Target, an Hpt domain-containing protein from Comamonadaceae: MTSSEASSSNQYLALDIGMAMMGSESSLRKILKTVETSLSANIPEIWKALEEDNIAVANRLLHGIKGYVPIFCTEPLVDQVTQTEVLSKTEPAAAVKPLFALLAPKLESLLVEIRAYVAQGPA

Starting minibinder, 90 residues: QKKSSKYLKRPLKQLIEILEEYEKYQEKYYGDGDDNLNQALQIVELIYINYDEYDDDELINMLENIAKYFGKRNPKLKKLFKKILKKIKQ

Predicted starting complex, target first:
Amino acid sequence: MTSSEASSSNQYLALDIGMAMMGSESSLRKILKTVETSLSANIPEIWKALEEDNIAVANRLLHGIKGYVPIFCTEPLVDQVTQTEVLSKTEPAAAVKPLFALLAPKLESLLVEIRAYVAQGPA
Amino acid sequence: QKKSSKYLKRPLKQLIEILEEYEKYQEKYYGDGDDNLNQALQIVELIYINYDEYDDDELINMLENIAKYFGKRNPKLKKLFKKILKKIKQ
């Protein structure tokens, strides 16, 4: 029995995975607060790196995101982050920009989902 | 009244440094990183950044869950986390 339609309408945030990893909702909430801050900053930093043709910085930032999104995100988002990070290892910024243009709005949607979860508090 | 152990921050930083070395070695030797290794590194870094938000019991519990999760996929990670957890518990 699941009532997940109304309470888990998240497209990208997978709370069940995050709960298993962190061991408590309190710990998951604290980690997600940090992720929200870091990811909010990283998205424009990646854009700046790609615009400046600085693929090394773009890859380093994507590598960080690739490392933590599988902990609390759905598989389709994890795959897109992974694909973009892998491409950034071997291709110039011009090749990575189109993939990141598709990924960035999904990361922004993930941020909205994280903020909504964190704002609910322990209720 | 609750406070983090004064020794937990240093073992966490040591764990991060070891994981970073291991990730660099994996990328150099295999041409592509180990996803489990990178995942472990990034979550431990997030915990380290948030160090002051957790008490000792929370930190130990989170590290034990992480060790169990990644240990199923990578025996070297299981061994590494066990060593650090043993050090933390003294």

The mostly helical target site combined nonpolar residues (I17, M21, M22, I31, V35, Y68, P70, I71, F72) with polar ones (S27, K30, T34, H63, K66, K89). All structures were modelled, and all binding outcomes were computed from them rather than measured.

## Variant 1: E58L+Y69M

Applied to the starting sequence, E58L+Y69M was predicted to disfavor binding. In binder helix 3, E58 had formed a salt bridge with target K30, and Y69 had rested against target M21. The variant, lacking both the charge and the ring, could not be placed reliably.

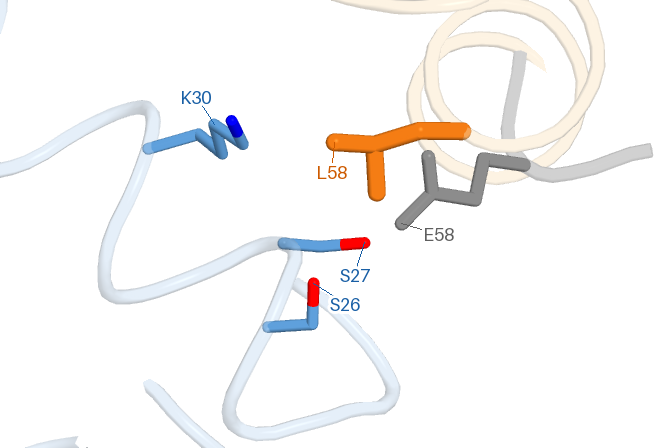
E58L near target S26, S27 and K30, with the old side chain gray, the new one orange and target residues blue. Throughout, dashed lines are the polar contacts of just the one model drawn; the discussion ignores those that don't recur across predictions.

## Variant 2: E53L

E53L seemed unfavorable to predicted binding when placed in the parent sequence. Binder loop residue E53 had hydrogen-bonded to target K30 through its backbone. Leucine could in principle do likewise, so that contact did not explain the result, and the variant's pose was uncertain.

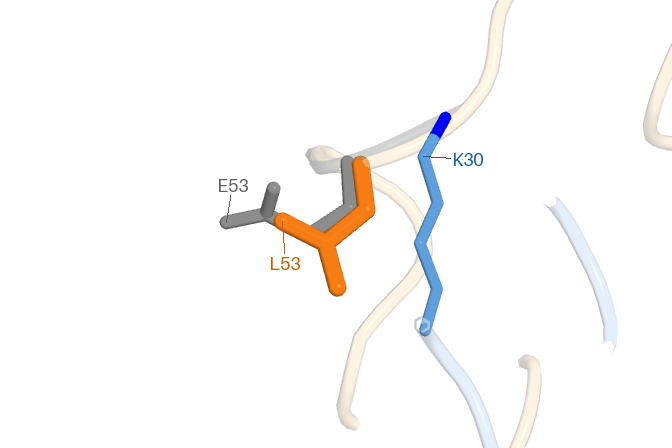
E53L, overlaid on the earlier pose, near target K30.

## Variant 3: L46P+N50L+E53L

L46P+N50L+E53L was a predicted regression from the parent sequence. L46, in binder helix 2, had nestled against target I31, T34, V35 and Y68, while loop residue N50 had hydrogen-bonded to target T34 and the K30 backbone. No dependable pose emerged. Proline may have distorted the helix, but E53L was already unfavorable alone.

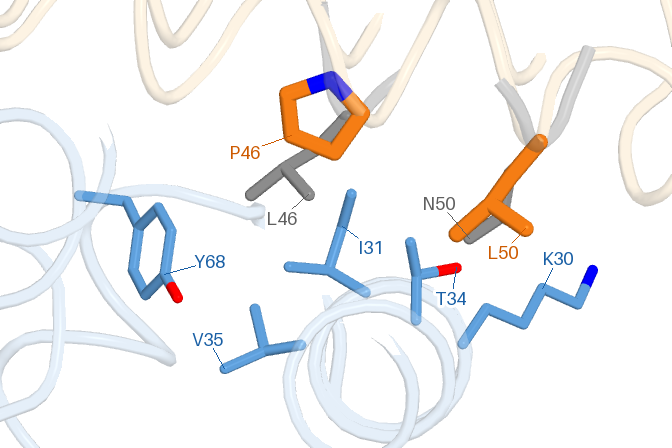
L46P and N50L, overlaid on the earlier pose, near target K30, I31, T34, V35 and Y68.

## Variant 4: E27M

E27M appeared inconsequential for predicted binding and was not retained. E27, in binder helix 1, had only grazed target H63, and methionine made no lasting contact, suggesting a peripheral position.

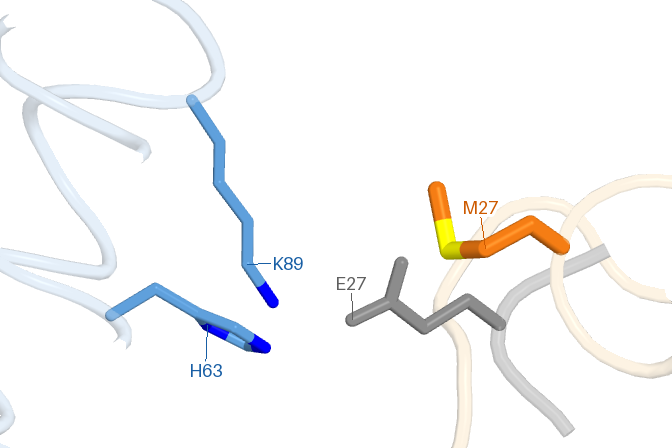
E27M near target H63 and K89.

## Variant 5: Q42A+M62I+F81Y

Once Q42A+M62I+F81Y was made, the modelled interaction was strengthened, and this became the parent sequence. Binder residue 42 had faced target G64 and G67; as alanine it met G67 and Y68. Binder I62 kept methionine's contacts with target M22 and S27, and residue 81 stayed outside the interface.

A small side chain opposite glycine may have let the helices approach: binder I43 gained target M21 and binder I49 gained target T34, although the salt bridge from binder D35 to target K66 disappeared. No substitution could be credited individually.

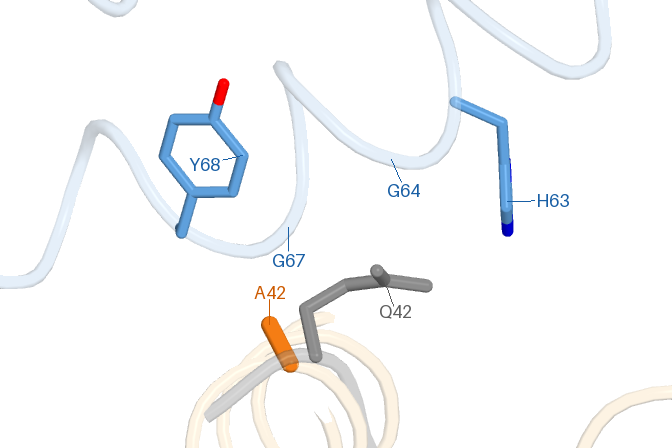
Q42A near target H63, G64, G67 and Y68.

## Variant 6: L46H+N50H

The L46H+N50H variant was predicted to bind far more weakly than the parent sequence, and its placement was unresolved. Polar histidine probably suited the largely nonpolar target patch around binder L46 poorly, and binder N50's hydrogen bond to target T34 may also have been lost.

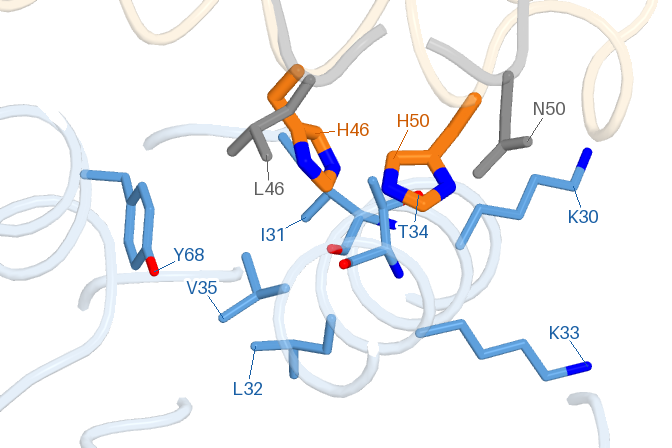
L46H and N50H, overlaid on the earlier pose, near target I31, T34, V35 and Y68.

## Variant 7: G33S+I43L

Applied to the parent sequence, G33S+I43L favored predicted binding and was carried forward. Binder loop residue 33 made no sustained target contact in either form. In binder helix 2, I43 had touched target M21 and I71, and leucine additionally reached I31 and F72. Its shape plausibly fitted this hydrophobic patch better, though it was not tested alone.

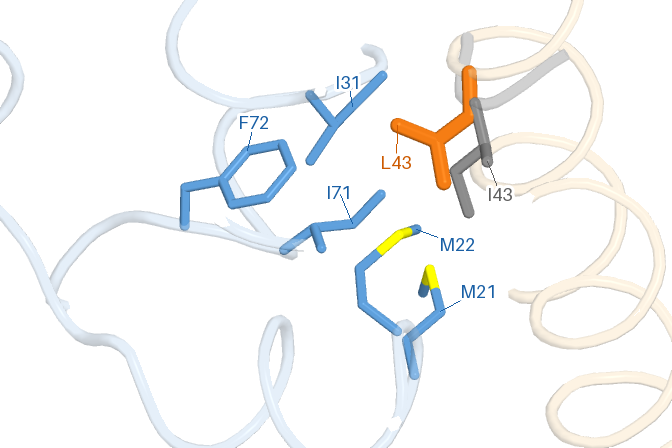
I43L near target M21, M22, I31, I71 and F72.

## Variant 8: E58S+I62V

E58S+I62V seemed highly unfavorable to modelled binding. Binder S58 gave up the salt bridge to target K30 and merely brushed S27, whereas binder V62 still met target M22. The lost charge pair was the clearer suspect, but the smaller valine may have contributed.

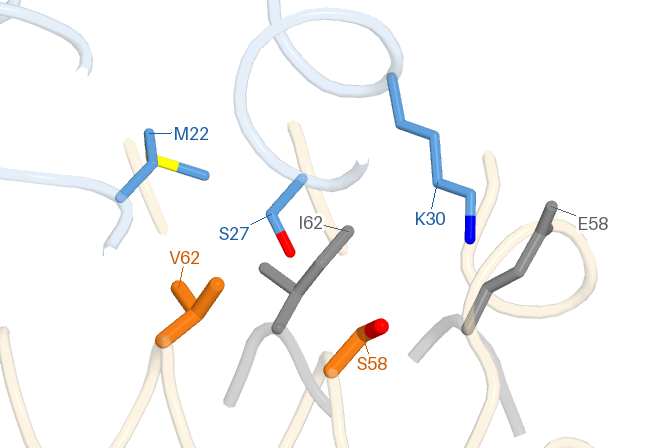
E58S and I62V near target M22, S27 and K30.

## Variant 9: I47G+I62R

I47G+I62R was a large predicted regression and yielded no trustworthy pose. Binder I47 and I62 had covered target I31 and M22, respectively. Glycine removed a side chain and may have loosened helix 2, while arginine brought charge to a nonpolar contact.

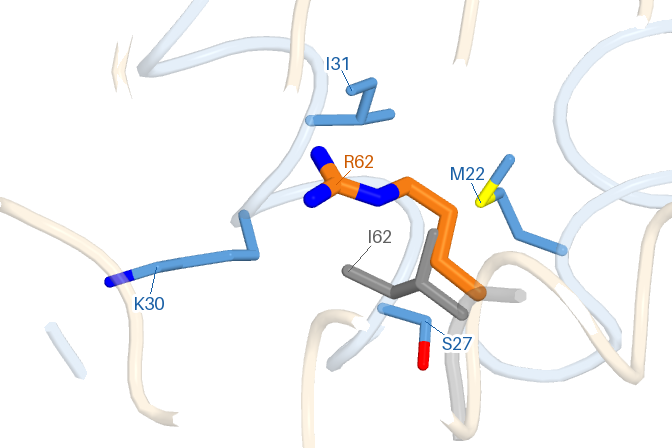
I62R, overlaid on the earlier pose, near target M22, S27, K30 and I31.

## Variant 10: E58V

E58V appeared detrimental to predicted binding. Binder V58 leaned against target S27 but could not replace the salt bridge to K30. The pose shifted, and binder L43 and I47 lost target I31. This single substitution suggested that the charge pair helped hold the binder in position.

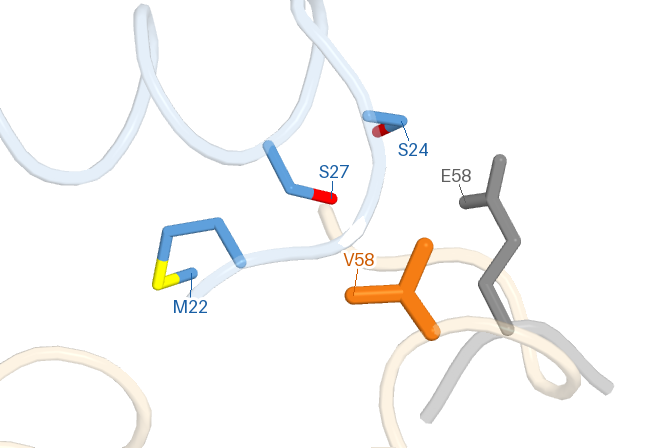
E58V near target M22, S24 and S27, with the old binder overlaid on the new pose.

## Variant 11: Q39L+L46N

Once Q39L+L46N was made, the modelled interaction was severely undermined and the pose became uncertain. Binder Q39 had adjoined target I71, and binder L46 had lain against target T34, V35 and Y68. Polar asparagine probably matched that surface poorly, though the two effects were not separated.

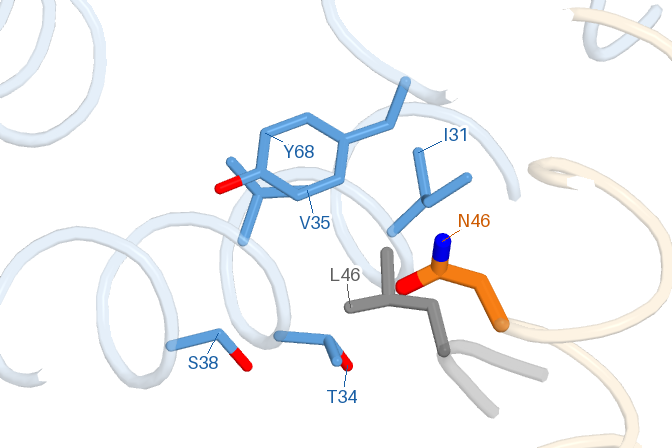
L46N near target I31, T34, V35, S38 and Y68.

## Variant 12: E58K+F70L

The E58K+F70L variant was a much weaker predicted binder than the parent sequence. Binder K58 lost the salt bridge to target K30, which it would be expected to repel, and scarcely reached S27. In binder helix 3, L70 lost phenylalanine's contact with target M21. The pose also moved.

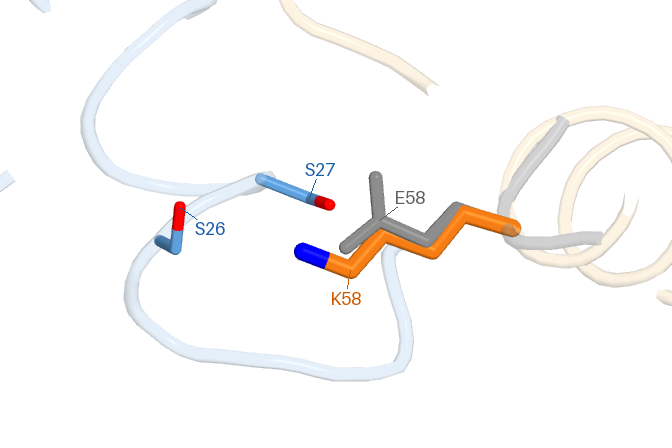
E58K near target S26 and S27, with the old binder overlaid on the new pose.

## Variant 13: Q39R+I47Q

Applied to the parent sequence, Q39R+I47Q strongly disfavored predicted binding, leaving no credible pose. Binder Q39 and I47 had contacted target I71 and I31, respectively. Either a charge or an amide beside these hydrophobic residues could have been costly.

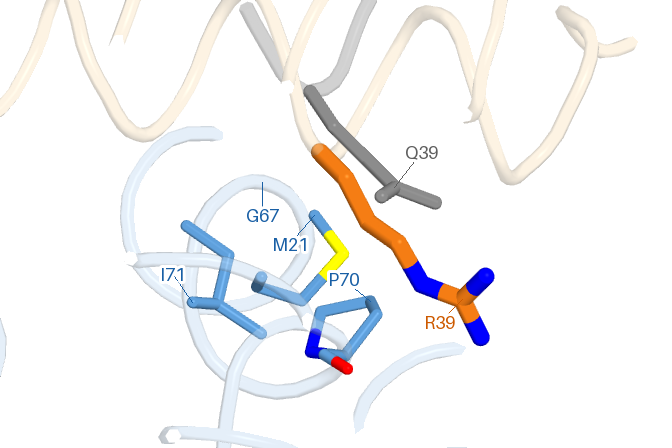
Q39R near target M21, G67, P70 and I71.

## Variant 14: Q39F+Y54F

Q39F+Y54F seemed very unfavorable to computed binding. Binder F39 extended glutamine's contact with target I71 to M21 and P70. Binder loop residue F54 met target S27, K30 and I31 but lacked tyrosine's hydrogen bond to T34. Binder L43 and I47 both lost target I31, so the new contacts may have displaced better ones.

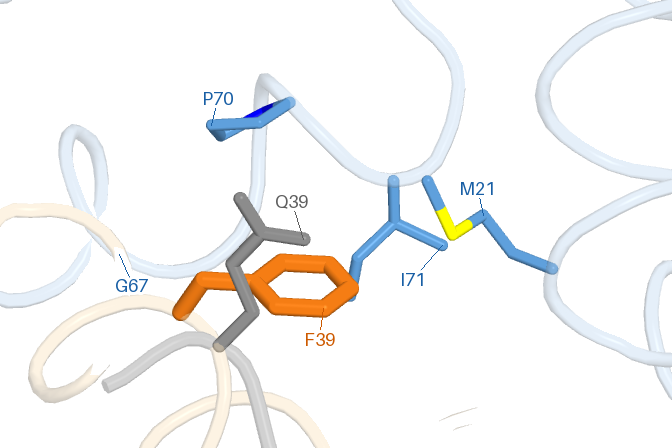
Q39F near target M21, G67, P70 and I71.

## Variant 15: I49L+N50D

I49L+N50D was a large predicted improvement and became the parent sequence. At the end of binder helix 2, L49 reached target T34, with which I49 no longer had stable contact. Binder D50 kept asparagine's contact with the same threonine and added a hydrogen bond, a role well suited to a carboxylate.

Elsewhere, binder L46 regained target I31 as L43 and I47 drew away from it, and binder Y54 exchanged its hydrogen bond to target T34 for contact with M22. Closer engagement of T34 by the new pair plausibly explained the gain.

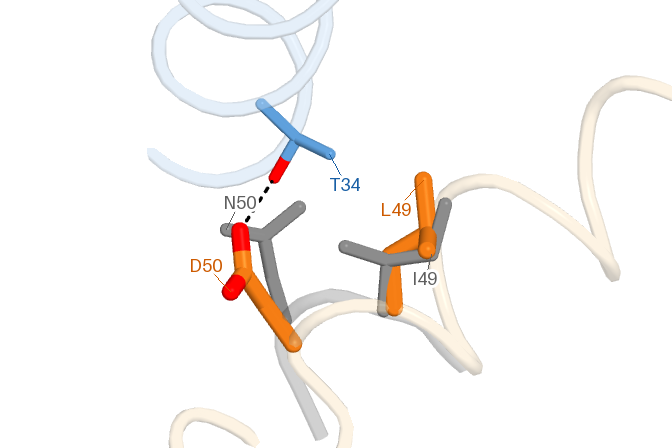
I49L and N50D near target T34, with the old binder overlaid on the new pose.

## Variant 16: I47L

I47L appeared beneficial to predicted binding and was retained. Binder I47 had by then only skimmed target I31, whereas leucine settled against it, and binder I66 gained contact with target M21. Leucine, which branches farther from the backbone, probably filled the gap better.

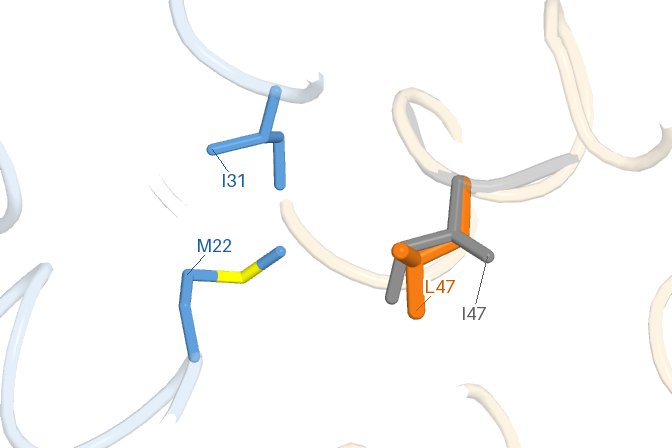
I47L near target M22 and I31.

## Variant 17: Y54W+F70L

Once Y54W+F70L was made, the modelled interaction was undermined. Binder W54 kept contact with target M22 and K30 and touched S27 and I31, but lost tyrosine's hydrogen bond to the I31 backbone. Binder L70 again failed to hold target M21. Either loss could have been responsible.

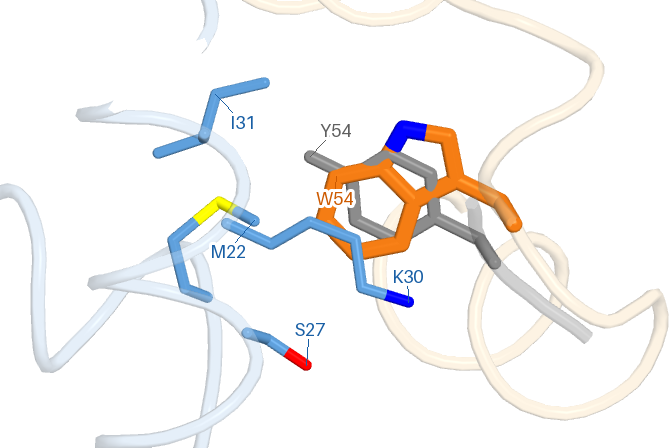
Y54W near target M22, S27, K30 and I31.

## Final design and target preferences

Variant 16 was the best overall, with a confidently modelled interface and far better predicted binding than the start. It carried G33S+Q42A+I43L+I47L+I49L+N50D+M62I+F81Y.

Final sequence: QKKSSKYLKRPLKQLIEILEEYEKYQEKYYGDSDDNLNQALALVELLYLDYDEYDDDELINILENIAKYFGKRNPKLKKLYKKILKKIKQ

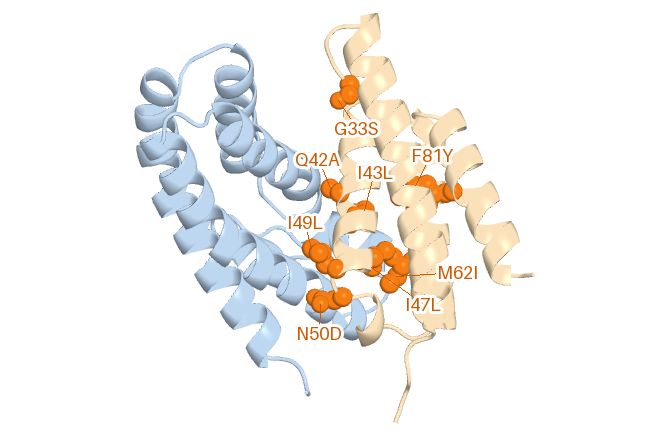
The final complex, with the target pale blue, the binder pale orange and side chains differing from the start as orange spheres.

The predictions favored a hydrophobic face on binder helix 2, with leucines at 43, 46, 47 and 49 covering target M21, I31, T34, V35, Y68, I71 and F72, and a small alanine at 42 opposite target G67. In binder helix 3, I62 met target M22, while I66, Y69 and F70 gathered around target M21. The favored polar partners were binder E58 and E53 for target K30, D50 for target T34, and Y54 for the target I31 backbone, with binder Q39 kept beside target P70 and I71.

The predictions argued against removing the acid at binder position 58 or placing leucine at 53. With less certainty, because the substitutions came in combination, they also disfavored polar or helix-breaking residues at 46 and 47, arginine or valine at 62, leucine at 70, and replacement of Q39 or Y54, even when a bulkier or more hydrophobic side chain touched more of the target.